# Designing a minibinder against a red algal cyclin

The target was a cyclin from Rhodosorus marinus, possibly a single domain of the protein.

Target sequence: MDLSISFEDEEYLPLTDTELIDAVCETLEWECNKCGGVGPGSIPQEFSLRAKGSISIAAYVARLYEFLDCSDSVFVTALIYLRRIQRLNGDNRLTHLNVQKLFATATLLALKFLDDEHYGNDYMAQIFGMASLEEINRLEVSMLSLLGFRMSVSSEEFFREKALMMNDMVSSPTVFSMTVNQSLAVRV

Starting minibinder, 68 residues: MRRLTIEDVEDVDPGDDGVTITFDDGDQFIAHMLELIREAAGDPEAEAEVIEQAREALEAFLDLLEAQ

Co-folded model of the target and the binder:
């Protein structure tokens, strides 16, 4: 029985709140872990904490989701910005020291770009747990420079990132291996 | 299309021996740049033009800060 009309594929199925938070957290954790201790590359040190923060990535993402009341497109776009930054020199990496400020700043820019109504930076600094308005302003400028002001995300890029997020949630060395054995191209 | 110029930012505080731009002024500058880029989104040629203006304005802004 095929009563489900395939208007468009599963790209039209929004993630639930829990799925979104989990997908973002798994993506960020995977990115932080894949380099095996390699440093942040050319990503400015201003994004780095002096020591691993007291709050987990999962708790931080959940905090931002709760306080910003933003659509899932904001978080997907933020992850795309971080992917672009990591691809600039090929050696730029998310680390457990820089991921929270990088994700917060990327989320800020995505929110400001996608929504013409947003909080001011003094309020956002409080939500992000940043030390001051000066800090958030500096991080914002630094990230815009890294991104070259290329804020737009195409539909193709958006759905590609969303697919990667879903693979990070369910993909593991075991799952990837089983998919390859079935002669299905998953991702490499 | 409105151009983004350094003078829109610099008229906030022409401080010491040069141009001084505070982080509050920086927030207004960034918000304005993002607004122009968002308004141009959906037209790739217009967006590319605004992005080039924003990049040049940011470079000029940062050069002024370093000159102090």
């Amino acid at each position: 029985m095929d009563l489900s009309i395939s208007f468009e594929d599963e790209e039209y199925l929004p993630l639930t709140d829990t799925e979104l938070i989990d997908a973002v957290c798994e993506t960020l954790e995977w990115e932080c872990n894949k380099c095996g201790g390699v440093g942040p590359g050319s990503i400015p040190q201003e994004f780095s904490l002096r020591a691993k923060g007291s709050i987990s990535i999962a708790a931080y993402v959940a905090r931002l989701y709760e306080f910003l009341d933003c659509s899932d497109s904001v978080f997907v776009t933020a992850l795309i910005y971080l992917r672009r930054i990591q691809r600039l020199n090929g050696d730029n990496r998310l680390t457990h020291l820089n991921v929270q400020k990088l994700f917060a700043t990327a989320t800020l820019l995505a929110l400001k770009f996608l929504d013409d109504e947003h909080y001011g930076n003094d309020y956002m600094a409080q939500i992000f747990g940043m030390a001051s308005l000066e800090e958030i302003n500096r991080l914002e400028v630094s990230m815009l420079s890294l991104l070259g002001f290329r804020m737009s995300v195409s539909s193709e890029e958006f759905f590609r990132e969303k697919a990667l997020m879903m693979n990070d949630m369910v993909s593991s060395p075991t799952v990837f291996s089983m998919t390859v054995n079935q002669s299905l191209a998953v991702r490499v | 299309m409105r151009r983004l110029t350094i003078e829109d930012v610099e008229d906030v505080d022409p401080g010491d021996d040069g141009v001084t731009i505070t982080f509050d002024d920086g927030d207004q500058f960034i918000a304005h740049m993002l607004e122009l880029i968002r308004e141009a989104a959906g037209d790739p040629e217009a967006e590319a033009e605004v992005i080039e203006q924003a990049r040049e304005a940011l470079e000029a802004f940062l050069d002024l800060l370093e000159a102090q």

The target's site combined hydrophobic side chains (Phe113, Val141, Leu144, Phe149, Met151) with polar and charged ones (Lys112, Asp116, Asn121, Glu140), spread over helices and loops. The binder faced it with two helices and a loop. All structures and binding effects described here were computed, and none was measured in a laboratory.

## Helix 2 and the Phe149 surface

Trial 1 made Phe23→Ile in the binder's loop and Leu58→Tyr in helix 2, leaving predicted affinity about unchanged. Phe23 had rested on the target's Glu134 and Asn137, with a backbone hydrogen bond to the latter, whereas Ile23 made no lasting contact. Tyr58 kept leucine's contacts with the target's Val141 and Phe149 but lost Ser145. The starting design remained the running best.

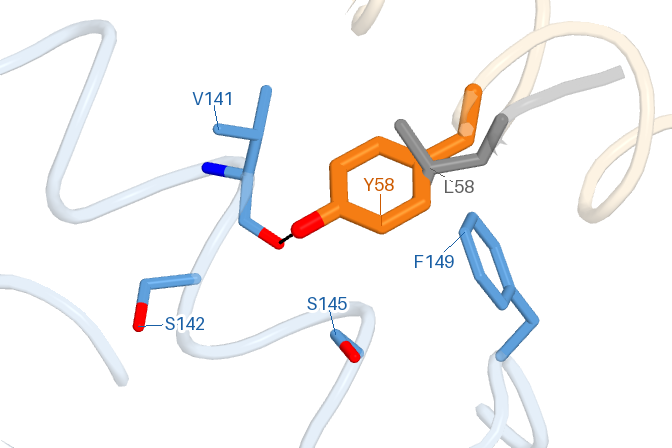
Leu58→Tyr near the target's Val141, Ser145 and Phe149, with the old side chain gray, the new one orange and target residues blue. Dashes in these pictures mark polar contacts in a single prediction; the text goes by what most predictions agree on, which may be fewer bonds.

Trial 2 paired Arg3→Ile with Ala54→Ser, which was expected to enhance affinity. Loop position 3 had no stable target contact with either side chain. In helix 2, Ala54 had lain against the target's Phe149, which serine only grazed, and binder Ile37 lost the target's Met151. These contacts did not explain the gain. Both substitutions entered the running best.

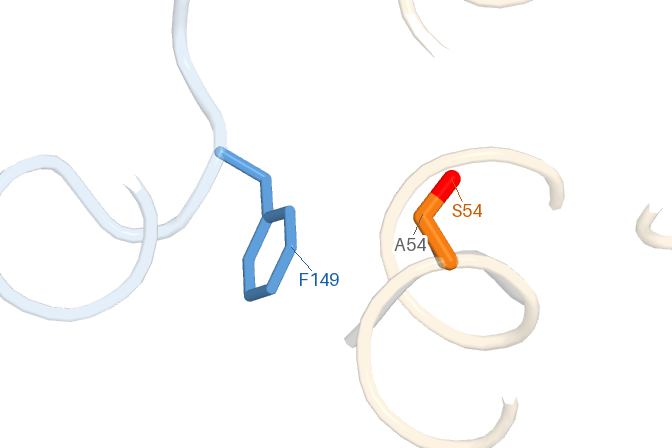
Ala54→Ser beside the target's Phe149.

Trial 3 tried Arg55→Met and Leu58→Pro, producing a far poorer predicted binder that was set aside. Both original helix 2 residues had touched the target's Phe149, and Leu58 also reached Val141. The variant could not be placed reliably. Proline lacks a backbone amide hydrogen and may have disrupted the helix, although its effect was not separated from methionine's.

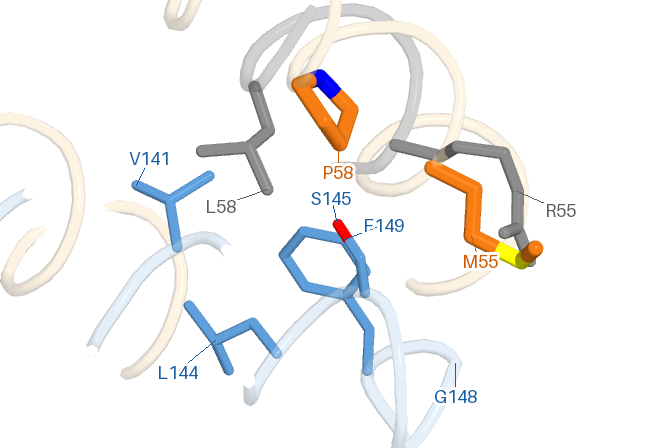
Leu58→Pro and Arg55→Met near the target's Val141, Leu144 and Phe149.

## Helix 1 and the region around Lys112

With Leu34→Trp and Glu66→Pro, trial 4 was predicted to bind worse and was dropped. Leu34, in helix 1, had nestled against the target's Lys112, Phe113 and Met151, while Glu66 in helix 2 had no regular partner there. The new binding arrangement was uncertain. Tryptophan may have been too bulky, or proline may have disturbed the helix end.

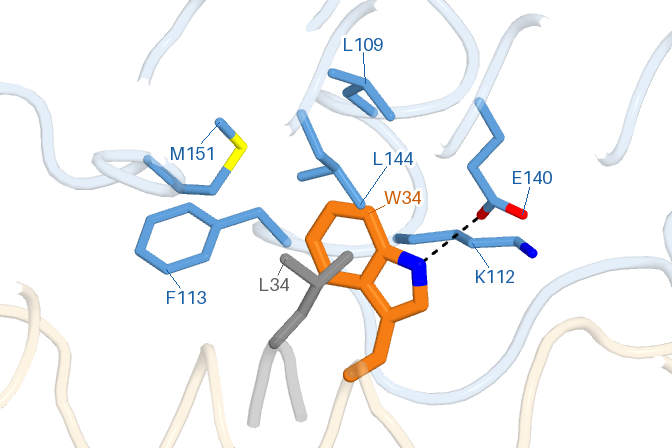
Leu34→Trp among the target's Lys112, Phe113 and Met151.

Trial 5 introduced Asp27→Thr and Arg38→Phe in helix 1. By the model, this variant was much less likely to bind, and it was discarded. Asp27 had hydrogen-bonded to the target's Asn121. Arg38 had formed a salt bridge with the target's Asp116 and a hydrogen bond to the Phe113 backbone. No dependable complex emerged, plausibly because both charged anchors were gone.

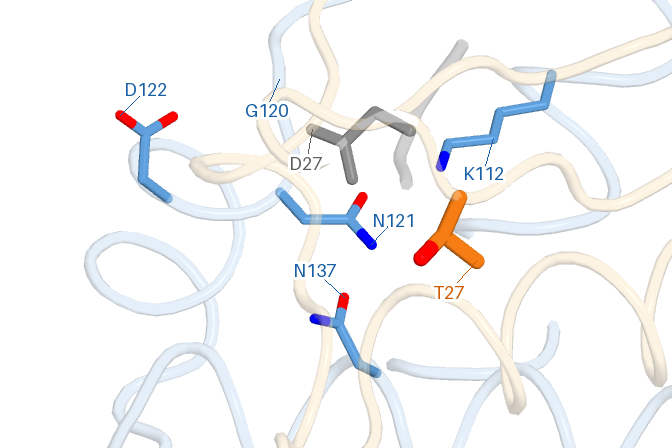
Asp27→Thr near the target's Lys112, Gly120 and Asn121, with the variant laid onto the earlier design's pose.

Trial 6 combined Arg38→Phe with Ala41→Pro and was expected to be a much weaker binder, so neither was kept. Ala41, in a loop, had only brushed the target's Ser152. Again the placement was unreliable. Phenylalanine cannot supply arginine's salt bridge or side-chain hydrogen bond, making Arg38→Phe a likely common cause, though it was never tested alone.

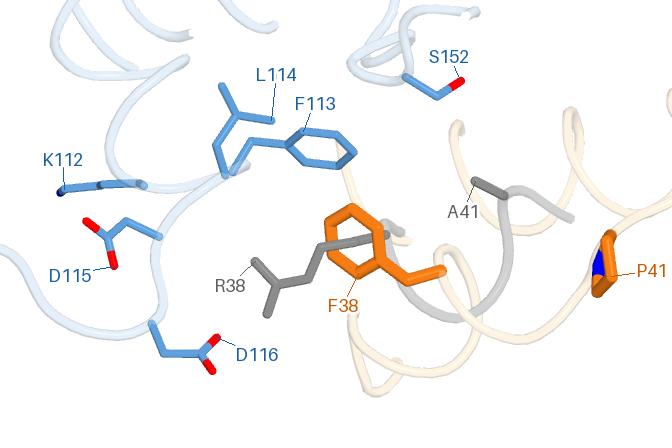
Arg38→Phe and Ala41→Pro near the target's Phe113, Asp116 and Ser152, with the variant superposed on the earlier pose.

In trial 7, Leu34→Tyr and Leu58→Ile were expected to reduce affinity and were not retained. The leucines had covered the target's Phe113 and Met151 from helix 1, and Val141 and Phe149 from helix 2. The variant's position was unresolved. An aromatic ring may have fitted poorly at 34, and β-branched isoleucine is less favorable in helices than leucine.

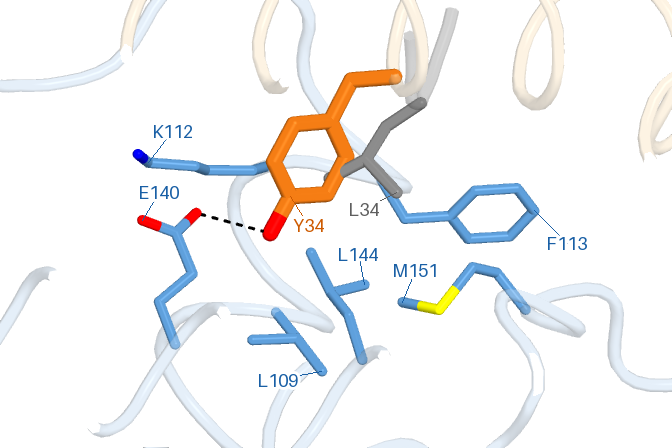
Leu34→Tyr beside the target's Lys112, Phe113 and Met151.

Trial 8, Ala31→Thr with Glu52→Arg, gave a better predicted binder. In helix 1, alanine had scarcely reached the target's His118, while the larger threonine settled against it. Position 52 in helix 2 made no sustained target contact before or after. Binder Arg38 also gained a hydrogen bond to the target's Lys112 backbone. Closer packing may have helped, but the substitutions were not separated. Both joined the running best.

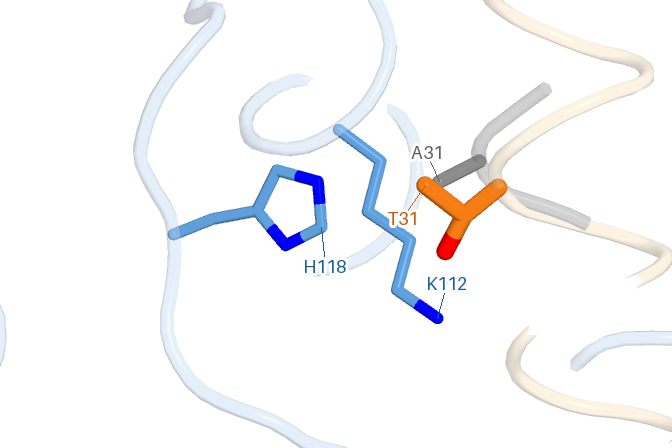
Ala31→Thr next to the target's His118 and Lys112.

## The loop and the hydrophobic faces of both helices

Trial 9 tested Phe23→Asn and Ile51→Arg, which were predicted to bind far worse and were abandoned. Phe23 had contacted the target's Glu134 and Asn137, and Ile51 in helix 2 had leaned on Phe149 and Arg150. No trustworthy arrangement was found. Because position 23 had already tolerated losing its contacts, suspicion fell on Arg51, a positive charge replacing a hydrophobic group beside the target's Arg150.

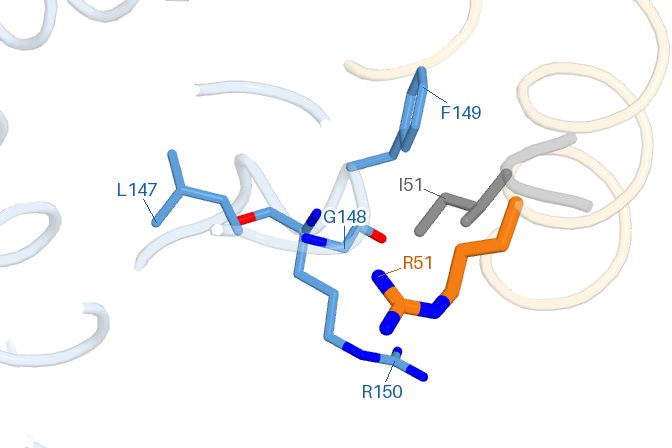
Ile51→Arg near the target's Phe149 and Arg150, with the variant overlaid on the earlier pose.

For trial 10, Leu34→Glu and Leu58→Val were expected to reduce affinity sharply, and the running best stood. Glu34 formed a salt bridge with the target's Lys112 and touched Leu144, but lost Met151 and sat near the like-charged Glu140. Val58 kept Phe149 and added Val141. The binder shifted: its Glu66 paired with the target's Arg138, while its Asp27 lost the Lys112 salt bridge and the Asn121 backbone hydrogen bond. The new ion pairs apparently could not compensate.

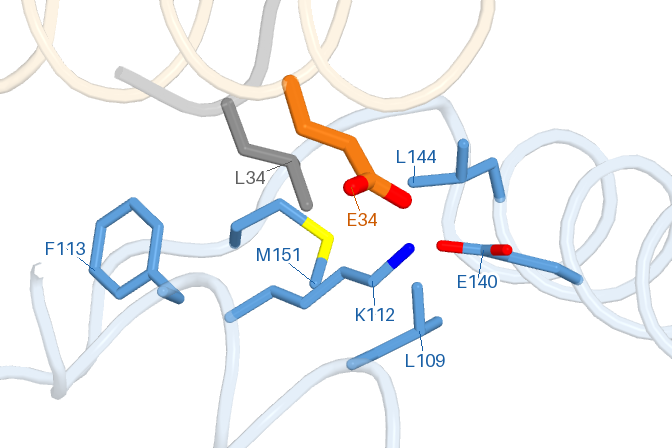
Leu34→Glu among the target's Lys112, Glu140 and Leu144.

Trial 11 made Phe23→Asp and Val50→Ala, with predicted binding much the same, and neither was adopted. Asp23 preserved the backbone hydrogen bond to the target's Asn137 and touched Leu133 and Glu134. Position 50 in helix 2 still had no persistent target contact, and binder Ile30 lost the target's Leu144. An aromatic ring at 23 appeared dispensable.

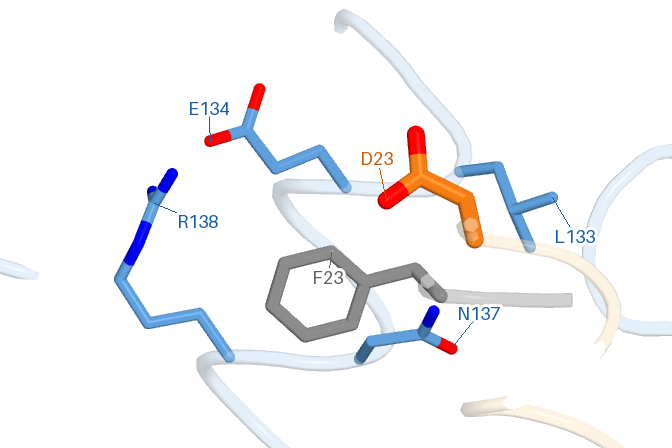
Phe23→Asp beside the target's Leu133, Glu134 and Asn137.

Trial 12 brought Gly26→Leu and Arg55→Glu, and the variant was expected to be a stronger binder. Glycine in helix 1 had offered no stable contact, whereas leucine reached the target's Asn137 and Val141. Glu55 stayed against the target's Phe149 but lacked arginine's hydrogen bond to the Gly148 backbone. Binder Asp27 no longer lay close to the target's negative Glu140, and Arg38 lost its Lys112 backbone bond. Leucine plausibly added buried surface and steadied the helix, though credit could not be divided. This became the running best.

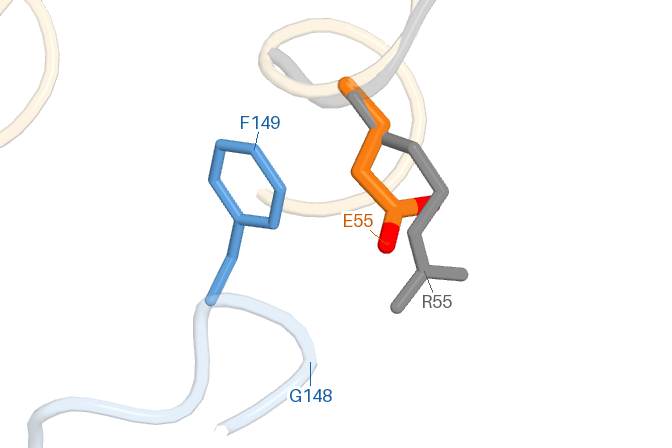
Arg55→Glu near the target's Gly148 and Phe149.

Leu34→Val and Ile51→Leu, in trial 13, yielded a poorer predicted binder and were not carried forward. Val34 retained the target's Lys112 and Met151 and added Phe113, while Leu51 retained Phe149 and Arg150. However, binder Met33 lost the target's Leu144, and Ile37 lost Phe113. Even conservative swaps seemed to unsettle neighboring packing.

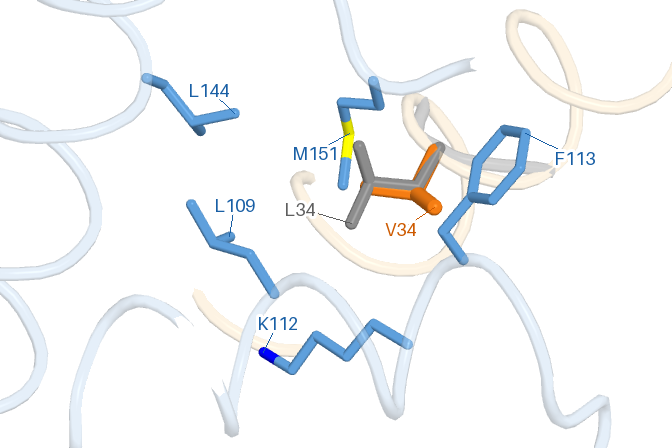
Leu34→Val near the target's Lys112, Phe113 and Met151.

## Helix contacts with Lys112, Glu140 and Ser152

Trial 14 applied Asp27→Asn and Glu55→Arg, making binding far less likely by the model, so both were declined. Asp27 had held the target's Lys112 by a salt bridge and the Asn121 backbone by a hydrogen bond, and Glu55 had touched Phe149. The binder took a different pose in which neither replacement engaged the target consistently. Since earlier running bests had carried Arg55, losing the charge at 27 was the likelier cause.

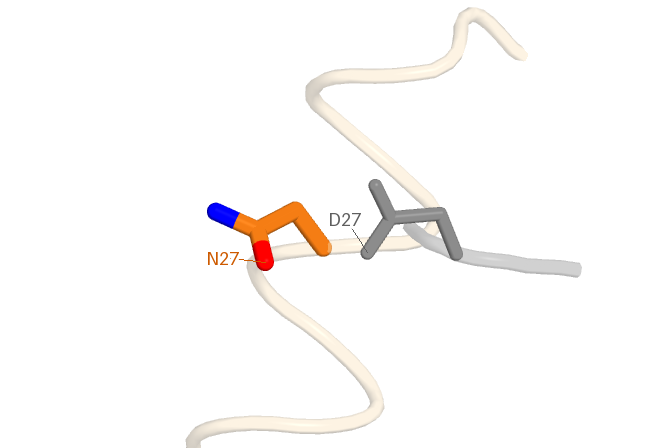
Asp27→Asn, with the old binder laid onto the new pose and no target residue close enough to draw.

Trial 15 shortened two side chains, Ile30→Val and Glu47→Asp, and was predicted to bind much worse. Val30 in helix 1 kept the target's Glu140 but lost Leu144, and Asp47 in helix 2 lost the hydrogen bond to Ser152. The binder moved, gaining contacts through Leu34 and Arg38, but its Met33 and Ile51 left the target's Phe149. Reach probably mattered at one or both positions. Neither substitution was kept.

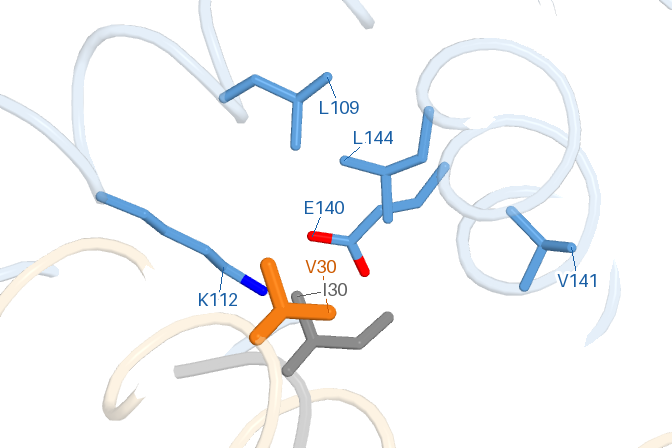
Ile30→Val near the target's Glu140, Val141 and Leu144.

## What the predictions favor

The best design overall came from trial 12 and carried Arg3→Ile, Gly26→Leu, Ala31→Thr, Glu52→Arg, Ala54→Ser and Arg55→Glu. It was a far better predicted binder than the start, with a confidently modelled interface.

Final sequence: MRILTIEDVEDVDPGDDGVTITFDDLDQFITHMLELIREAAGDPEAEAEVIRQSEEALEAFLDLLEAQ

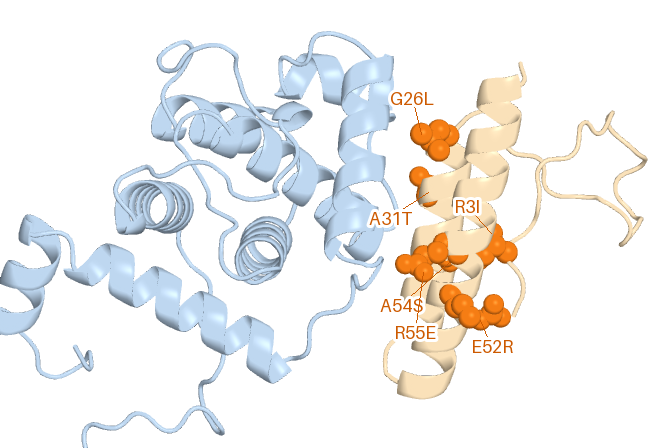
The final complex, with the target pale blue, the binder pale orange and side chains differing from the start as orange spheres.

Although paired substitutions left individual effects uncertain, the predictions favored a hydrophobic center flanked by polar anchors. The binder's Ile30, Met33, Leu34 and Ile37 covered the target's Phe113, Leu144 and Met151, while its Ile51 and Leu58 met Phe149. The favored anchors were a negative Asp27 for the target's Lys112 and Asn121, a positive Arg38 for Asp116 and the Phe113 backbone, and a long Glu47 for Ser152. Extra packing from binder Leu26 and Thr31 accompanied predicted gains, and position 23 seemed flexible.

The predictions argued against neutralizing binder positions 27 or 38, shortening 30 and 47 together, placing proline in helix 2, or adding charge at 51. At position 34, every larger, smaller or charged replacement tried came with weaker predicted binding, leaving leucine the favored side chain.